The target was a HicA family toxin from a type II toxin-antitoxin system of Weissella: MKVLTHKELKRLLEKRGWYPDPNGTGKGSHTMYVNDDFANKINLQNHSGNVPRGLLTRILKDARLKEVNGKYVEY

The starting binder was a 117-residue nanobody: QVQLVESGGGLVQSGDSLRLSCTASGRLFDLNLVGWYRQAPGKRRELVADILSDGDTGYADSVKGRFTISRDNTKDTVYLQMNSLKPEDTAVYYCNAQARRGRGSYWGKGTQVTVSS

Here is the predicted structure of the unmutated complex.
Amino acid sequence: MKVLTHKELKRLLEKRGWYPDPNGTGKGSHTMYVNDDFANKINLQNHSGNVPRGLLTRILKDARLKEVNGKYVEY
Amino acid sequence: QVQLVESGGGLVQSGDSLRLSCTASGRLFDLNLVGWYRQAPGKRRELVADILSDGDTGYADSVKGRFTISRDNTKDTVYLQMNSLKPEDTAVYYCNAQARRGRGSYWGKGTQVTVSS
């Protein structure tokens, strides 16, 4: 699995229609993301640096994304 | 349908500044990631700078410290302030914005920036 920074992960999510919840209650180092196509939310850290592999896997799954041949595809 | 219109390009000398504008036909608040790209003759289009919905910004290494991206939701416009321009910055500059709803994106038609020595 490719390593992503928190900023790169935010870019990936925004390219796939996830955006900061306008009614979000996230504070401090985290922001909640929503997508009009899905009921779940995604909680992202507002840090620099790499996303831990396990967390990245969970976030990609919550976003309905998987890595195939170096590209992100929806499932 | 959202249209993006770039403006502010032109012919300048090395060391000069330019400010590019990208104005959305709809509300900029209804868009997600917005970015500036450029394409020089014979080269691939490359990302120059982008700005996320939360205001977080990113820059290509070649422009860090010289270029600044910003957004003004009251004017539905994203700006690229380009300082200390070099001949290497010569390109057509394109604005791109991701749809907040759905997964499409929109491209402008581009504005030419030419930097002479």

The site centred on a mostly basic helical surface of the target, made of K7, K10, R11, E14, K15 and R16. It also took in loop residues G17, W18, Y19, P20 and D36, and strand residues Y33 and E74. Numbering runs sequentially along each chain, with no antibody scheme.

All structures and binding changes here came from a structure prediction model's assessment of each variant, and none was measured. The starting nanobody, which the model could not place reliably on the target, served as the initial best design so far.

## Trial 1: N32Y and S53N

Pairing N32Y in CDR1 with S53N in CDR2 scored below the starting design. Both side chains grew, but neither complex was modelled well enough for contacts to explain the drop.

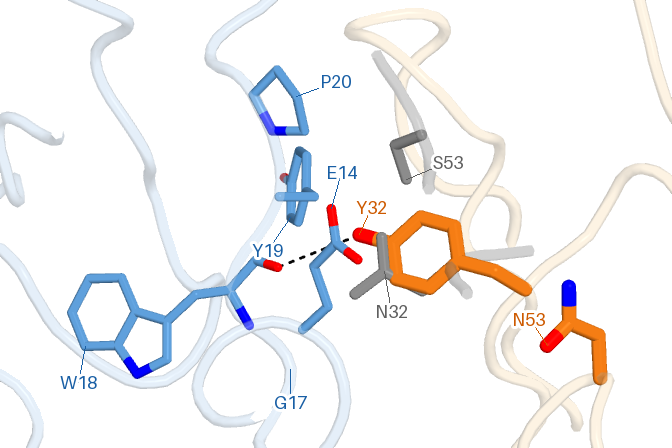
N32Y and S53N near target E14 and G17 through P20, with old side chains in gray, new ones in orange and target residues in blue. In every panel, a dashed line is a polar contact in that particular model; the text follows the consensus of the predictions, so the two can differ.

## Trial 2: S53I

S53I was predicted to impair binding. It replaced a small CDR2 hydroxyl group with a branched hydrocarbon, and the binder's placement remained too uncertain to interpret.

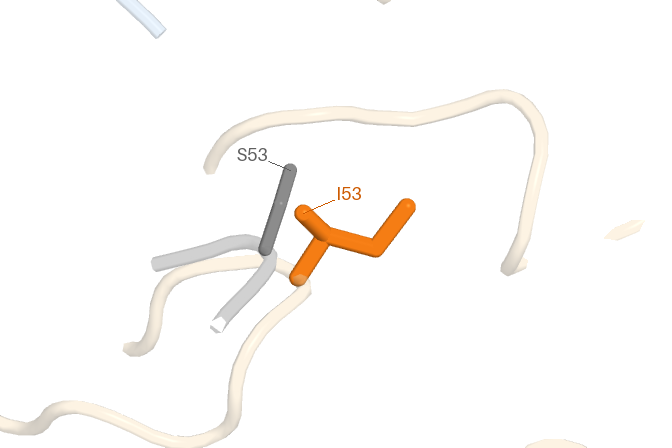
S53I, with the old binder laid onto the new pose and no target residue near enough to draw.

## Trial 3: N32K

With N32K, computed binding went down. A positive charge in CDR1 produced no dependable pose, so there were no contacts to compare, and the starting sequence stayed.

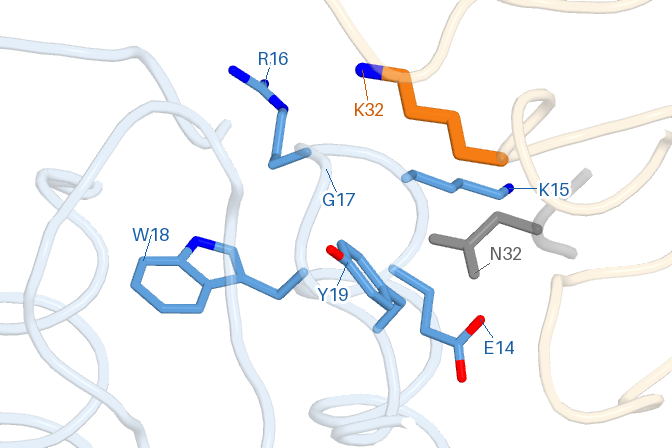
N32K beside target residues E14 through Y19.

## Trial 4: G58D

G58D, in CDR2, was predicted to improve binding and became the best design so far. The nanobody now had a well-defined pose, in which D58 formed a salt bridge with target R11. A carboxylate facing the basic helix plausibly helped settle the orientation.

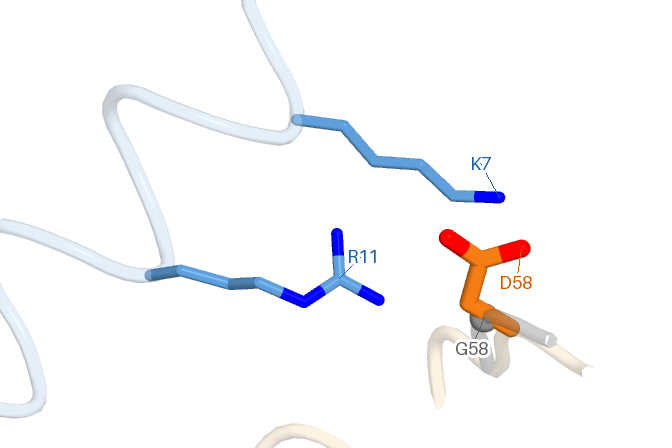
G58D with target K7 and R11.

## Trial 5: R100Q and R103E

The CDR3 mutations R100Q and R103E together scored far below the G58D design. Binder R100 had rested against target Y19, while R103 had touched target R16 and formed salt bridges with D37 and E74. The variant lost its defined pose. Placing a glutamate near those two acids may have been repulsive, but the two mutations could not be judged separately.

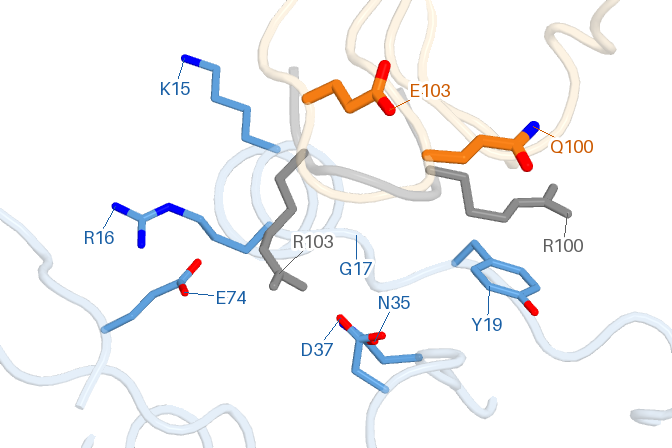
R100Q and R103E laid onto the earlier design's pose, near target R16, Y19, D37 and E74.

## Trial 6: N32D

N32D was predicted to be severely damaging. Binder N32 had lain against target E14 and hydrogen-bonded to the backbone of E14 and W18; with aspartate, the complex could no longer be placed reliably. Aspartate has nearly the same shape, so the likely problems were the missing amide donor and a negative charge beside E14.

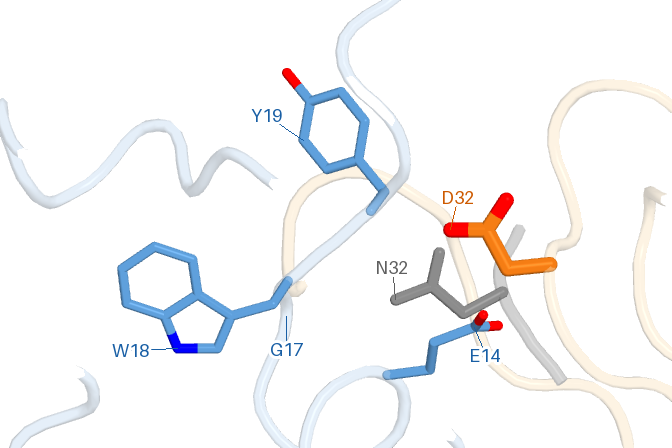
N32D with target E14, G17, W18 and Y19.

## Trial 7: Q98F

Computed binding rose sharply with Q98F in CDR3, and the mutation was carried forward alongside G58D. Glutamine and phenylalanine both contacted target K15, but the ring probably offered a broader nonpolar surface to the lysine's methylene chain. The gain came even though binder D58 lost its salt bridge to target R11.

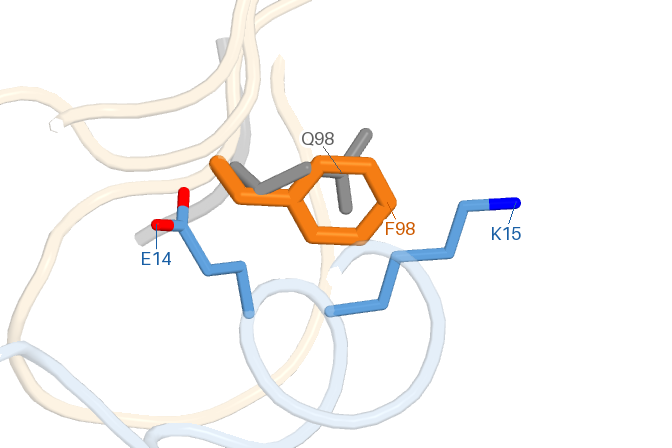
Q98F with target E14 and K15.

## Trial 8: R103M

R103M was predicted to be tolerated, scoring about level with the best design so far, and was not adopted. The arginine had formed salt bridges with target D37 and E74 and a hydrogen bond to the backbone of R16, whereas methionine made no lasting contact. Those interactions apparently added little net benefit, as often happens when exposed charges are equally well served by water.

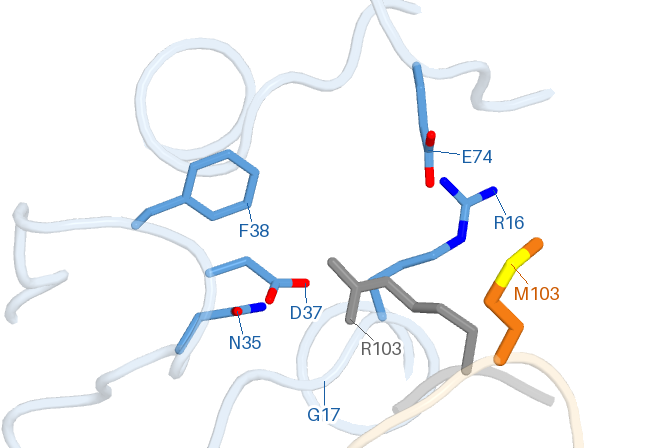
R103M near target R16, D37, F38 and E74.

## Trial 9: F98I

The F98I variant was predicted to bind much more weakly. Isoleucine still touched target K15, although binder R103 lost its packing against target E74. Hydrophobicity alone seemed insufficient at position 98, where a short, branched side chain may cover the lysine less well than a flat ring.

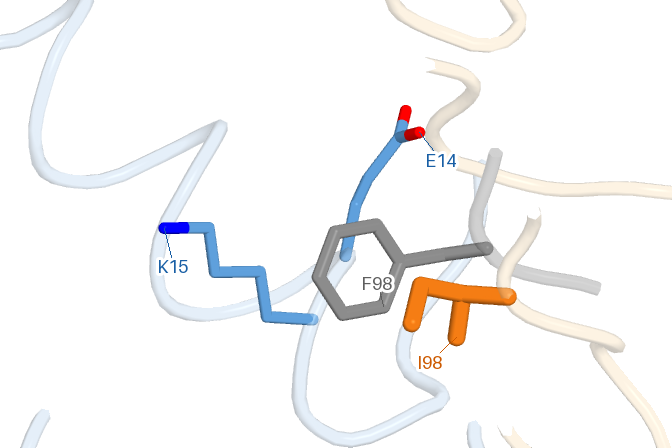
F98I with target E14 and K15.

## Trial 10: D50G

D50G, in CDR2, scored below the best design so far. D50 had both packed and paired its charge with target R11, and glycine did neither. Binder D58 regained its salt bridge to R11 and touched target K7, and binder S53 reached target P20, while R103 left target R16. The new contacts apparently did not make up for the losses.

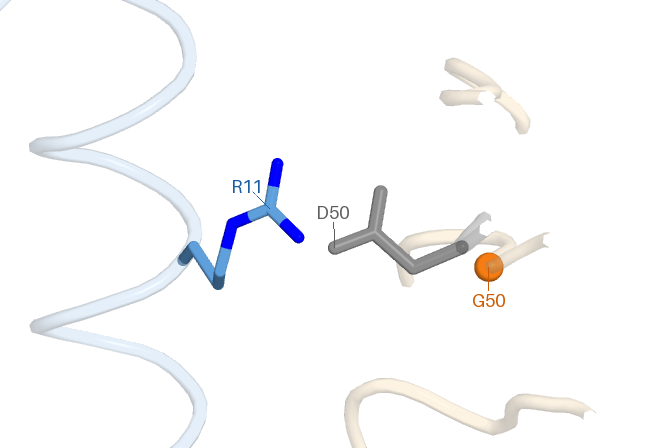
D50G with target R11.

## Trial 11: D50N

D50N was predicted to impair binding greatly. The neutral amide only grazed target R11, the pose shifted, and binder R103 lost its packing on target R16 and E74 along with the E74 salt bridge. Since asparagine preserves the size of aspartate, this pointed to the charge as the useful feature. The shift may explain why it fared worse than glycine.

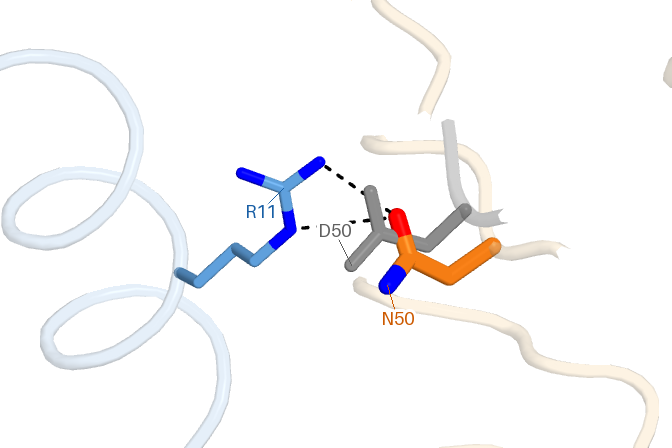
D50N with target R11.

## Trial 12: D56Y

Computed binding fell steeply with D56Y. This CDR2 aspartate had formed salt bridges with target K7 and K10, plus a backbone hydrogen bond to R11; tyrosine merely leaned on K7. Binder D50 and R103 also lost contacts, although D58 picked up target R11. A bulky neutral ring seemed a poor substitute for a carboxylate among these basic side chains.

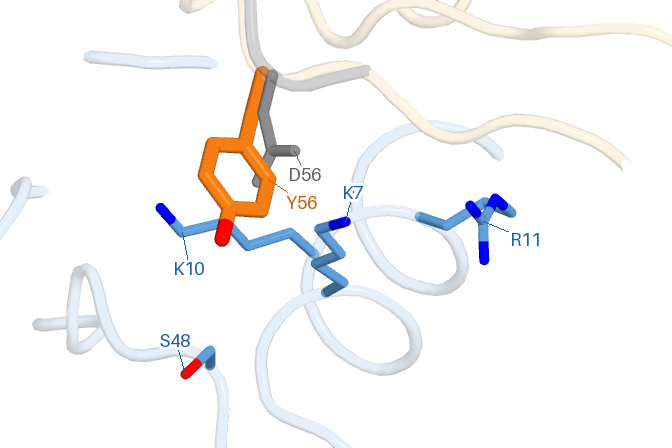
D56Y with target K7, K10, R11 and S48.

## Trial 13: D50R

D50R scored far below the best design so far. Where aspartate had paired with target R11, arginine left the model without a reliable pose. Repulsion between the two arginines and crowding from the longer side chain were both plausible causes.

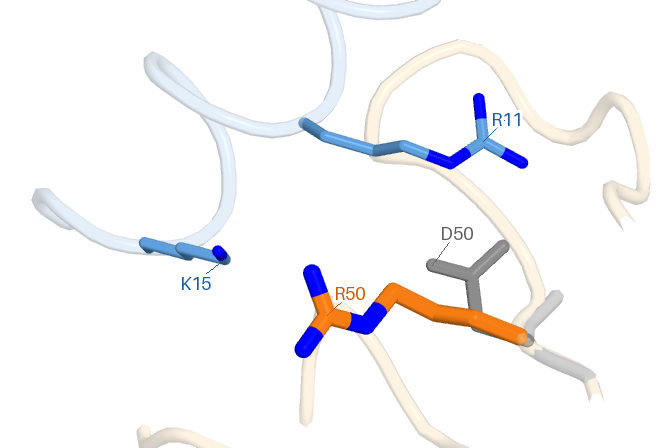
D50R laid onto the earlier design's pose, with target R11 and K15.

## Trial 14: F29S and S53T

Together, F29S in CDR1 and S53T in CDR2 were predicted to be advantageous, and both joined G58D and Q98F in the best design so far. Position 29 made no persistent target contact before or after. T53 kept serine's backbone and side-chain hydrogen bonds to target E14 and added packing against it, while binder D56 gained packing against target K10. Threonine's extra methyl group was an appealing explanation, but neither mutation was tested alone.

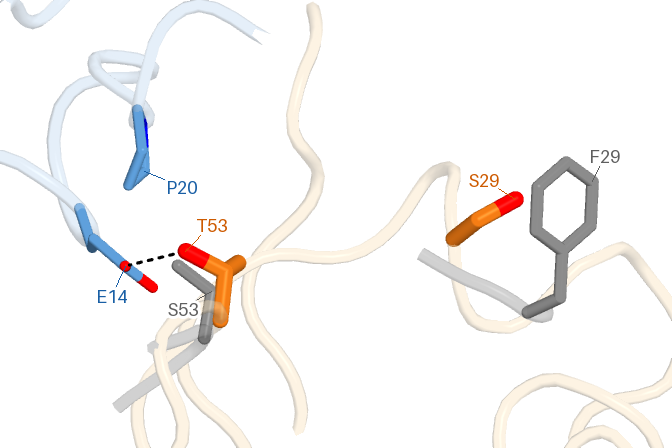
F29S and S53T, with target E14 and P20.

## Trial 15: N32K

In this newer background, N32K was predicted to weaken binding substantially. Lysine retained the contact with target E14 and the hydrogen bonds to the backbone of E14 and W18. The losses appeared at binder T53, which gave up all its interactions with E14, while binder D56 and R101 gained packing on target K7 and Y19, respectively. The longer side chain may have satisfied its own partners only by disturbing the fit of CDR2.

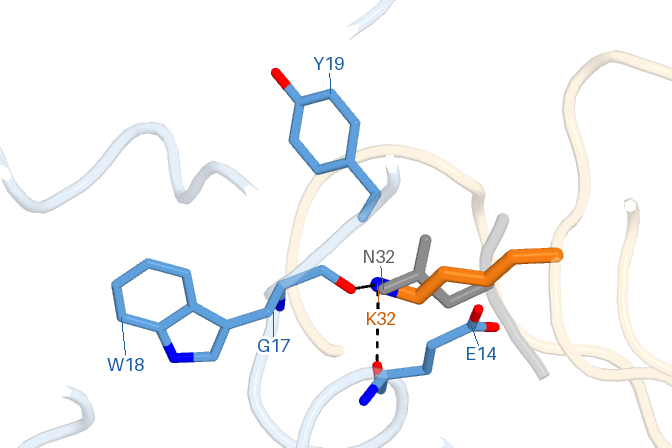
N32K with target E14, G17, W18 and Y19.

## Trial 16: N32Y and L52E

Combining N32Y with the CDR2 mutation L52E lowered computed binding. Y32 spread over target E14, G17 and Y19 but lacked the hydrogen bond to W18. E52 kept leucine's contacts with target K10, R11 and E14, adding salt bridges to the first two while bringing its charge close to the acidic third.

The pose shifted, and binder L33 and T53 lost their hydrogen bonds to E14, although D58 and R101 made new contacts. Disruption around E14 may have outweighed the added salt bridges, with each mutation's share unresolved.

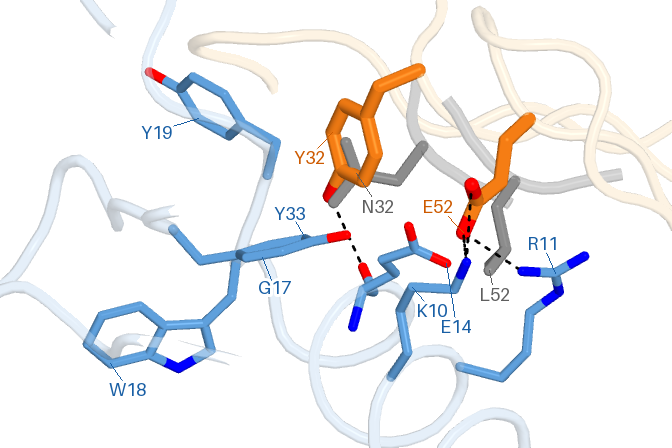
N32Y and L52E near target K10, R11, E14, G17, W18 and Y19.

## Trial 17: F98K

F98K was predicted to be highly damaging. Lysine still contacted target K15, but now set one positive side chain against another. Across the interface, binder L33 and D56 lost contacts with the helix as T57 and D58 gained them with target R11. Together with the glutamine and isoleucine results, this suggested a preference for an aromatic face beside K15.

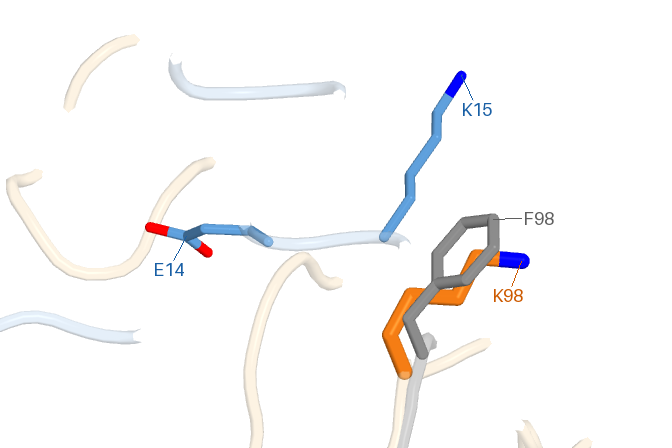
F98K with target E14 and K15.

## Trial 18: D56G

The D56G variant was predicted to bind more weakly. By this stage D56 formed salt bridges with target K7, K10 and R11, and glycine held no stable contact; the only gain was binder R101 touching target D36. As with tyrosine, losing the carboxylate was the likely cost. The penalty was milder here, perhaps because glycine added no bulk, though the backgrounds differed.

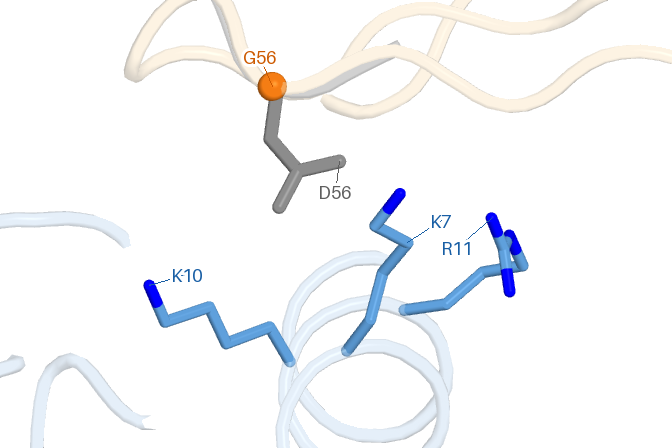
D56G with target K7, K10 and R11.

## Trial 19: N32H

N32H sent computed binding far down. Histidine lay against target E14 and Y19 but made neither of asparagine's hydrogen bonds to the target backbone. Binder T53 moved its packing from target E14 to P20, and D56 no longer packed against target K10. Binder R100 gained a hydrogen bond to target Y19 and a salt bridge to D36, which apparently could not replace what the small amide had provided.

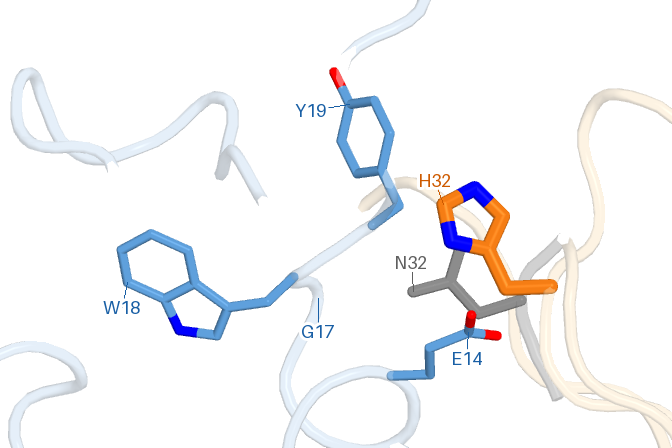
N32H with target E14, G17, W18 and Y19.

## The final design

The best design overall came from trial 14. It carried F29S, S53T, G58D and Q98F, had a confidently modelled interface, and was predicted to bind much more tightly than the starting nanobody.

Its sequence was: QVQLVESGGGLVQSGDSLRLSCTASGRLSDLNLVGWYRQAPGKRRELVADILTDGDTDYADSVKGRFTISRDNTKDTVYLQMNSLKPEDTAVYYCNAFARRGRGSYWGKGTQVTVSS

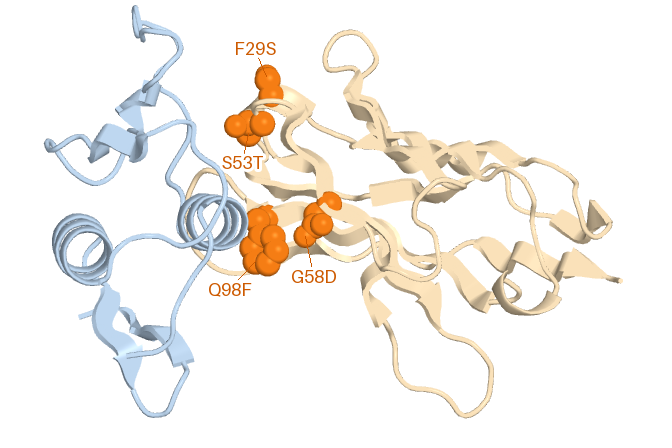
The whole final complex, with the target in pale blue, the binder in pale orange and side chains that differ from the start as orange spheres.

## What this target wants from a binder

The predictions favored an acidic CDR2 facing target K7, K10 and R11. Binder D50 and D56 had the clearest support, since every replacement lowered computed binding. D54 also paired with target K10 but was never varied. D58 helped when introduced, yet had no steady contact in the final complex.

Around target E14, the predictions favored compact, neutral hydrogen-bonding groups. Binder N32 reached the backbone of E14 and W18, T53 bonded to and packed against E14, and L33 and L52 lay along the helix. In CDR3, phenylalanine was the best residue tried at position 98, against target K15. Binder R100, R101 and R103 extended the interface to target Y19, D36 and E74, respectively, although methionine was tolerated at 103.

The changes to avoid, on these predictions, were removing or reversing the negative charge at 50, removing it at 56, putting a charged or bulky residue at 32, and exchanging the ring at 98 for a branched or basic side chain. New contacts elsewhere did not rescue designs that lost the hydrogen bonds around target E14.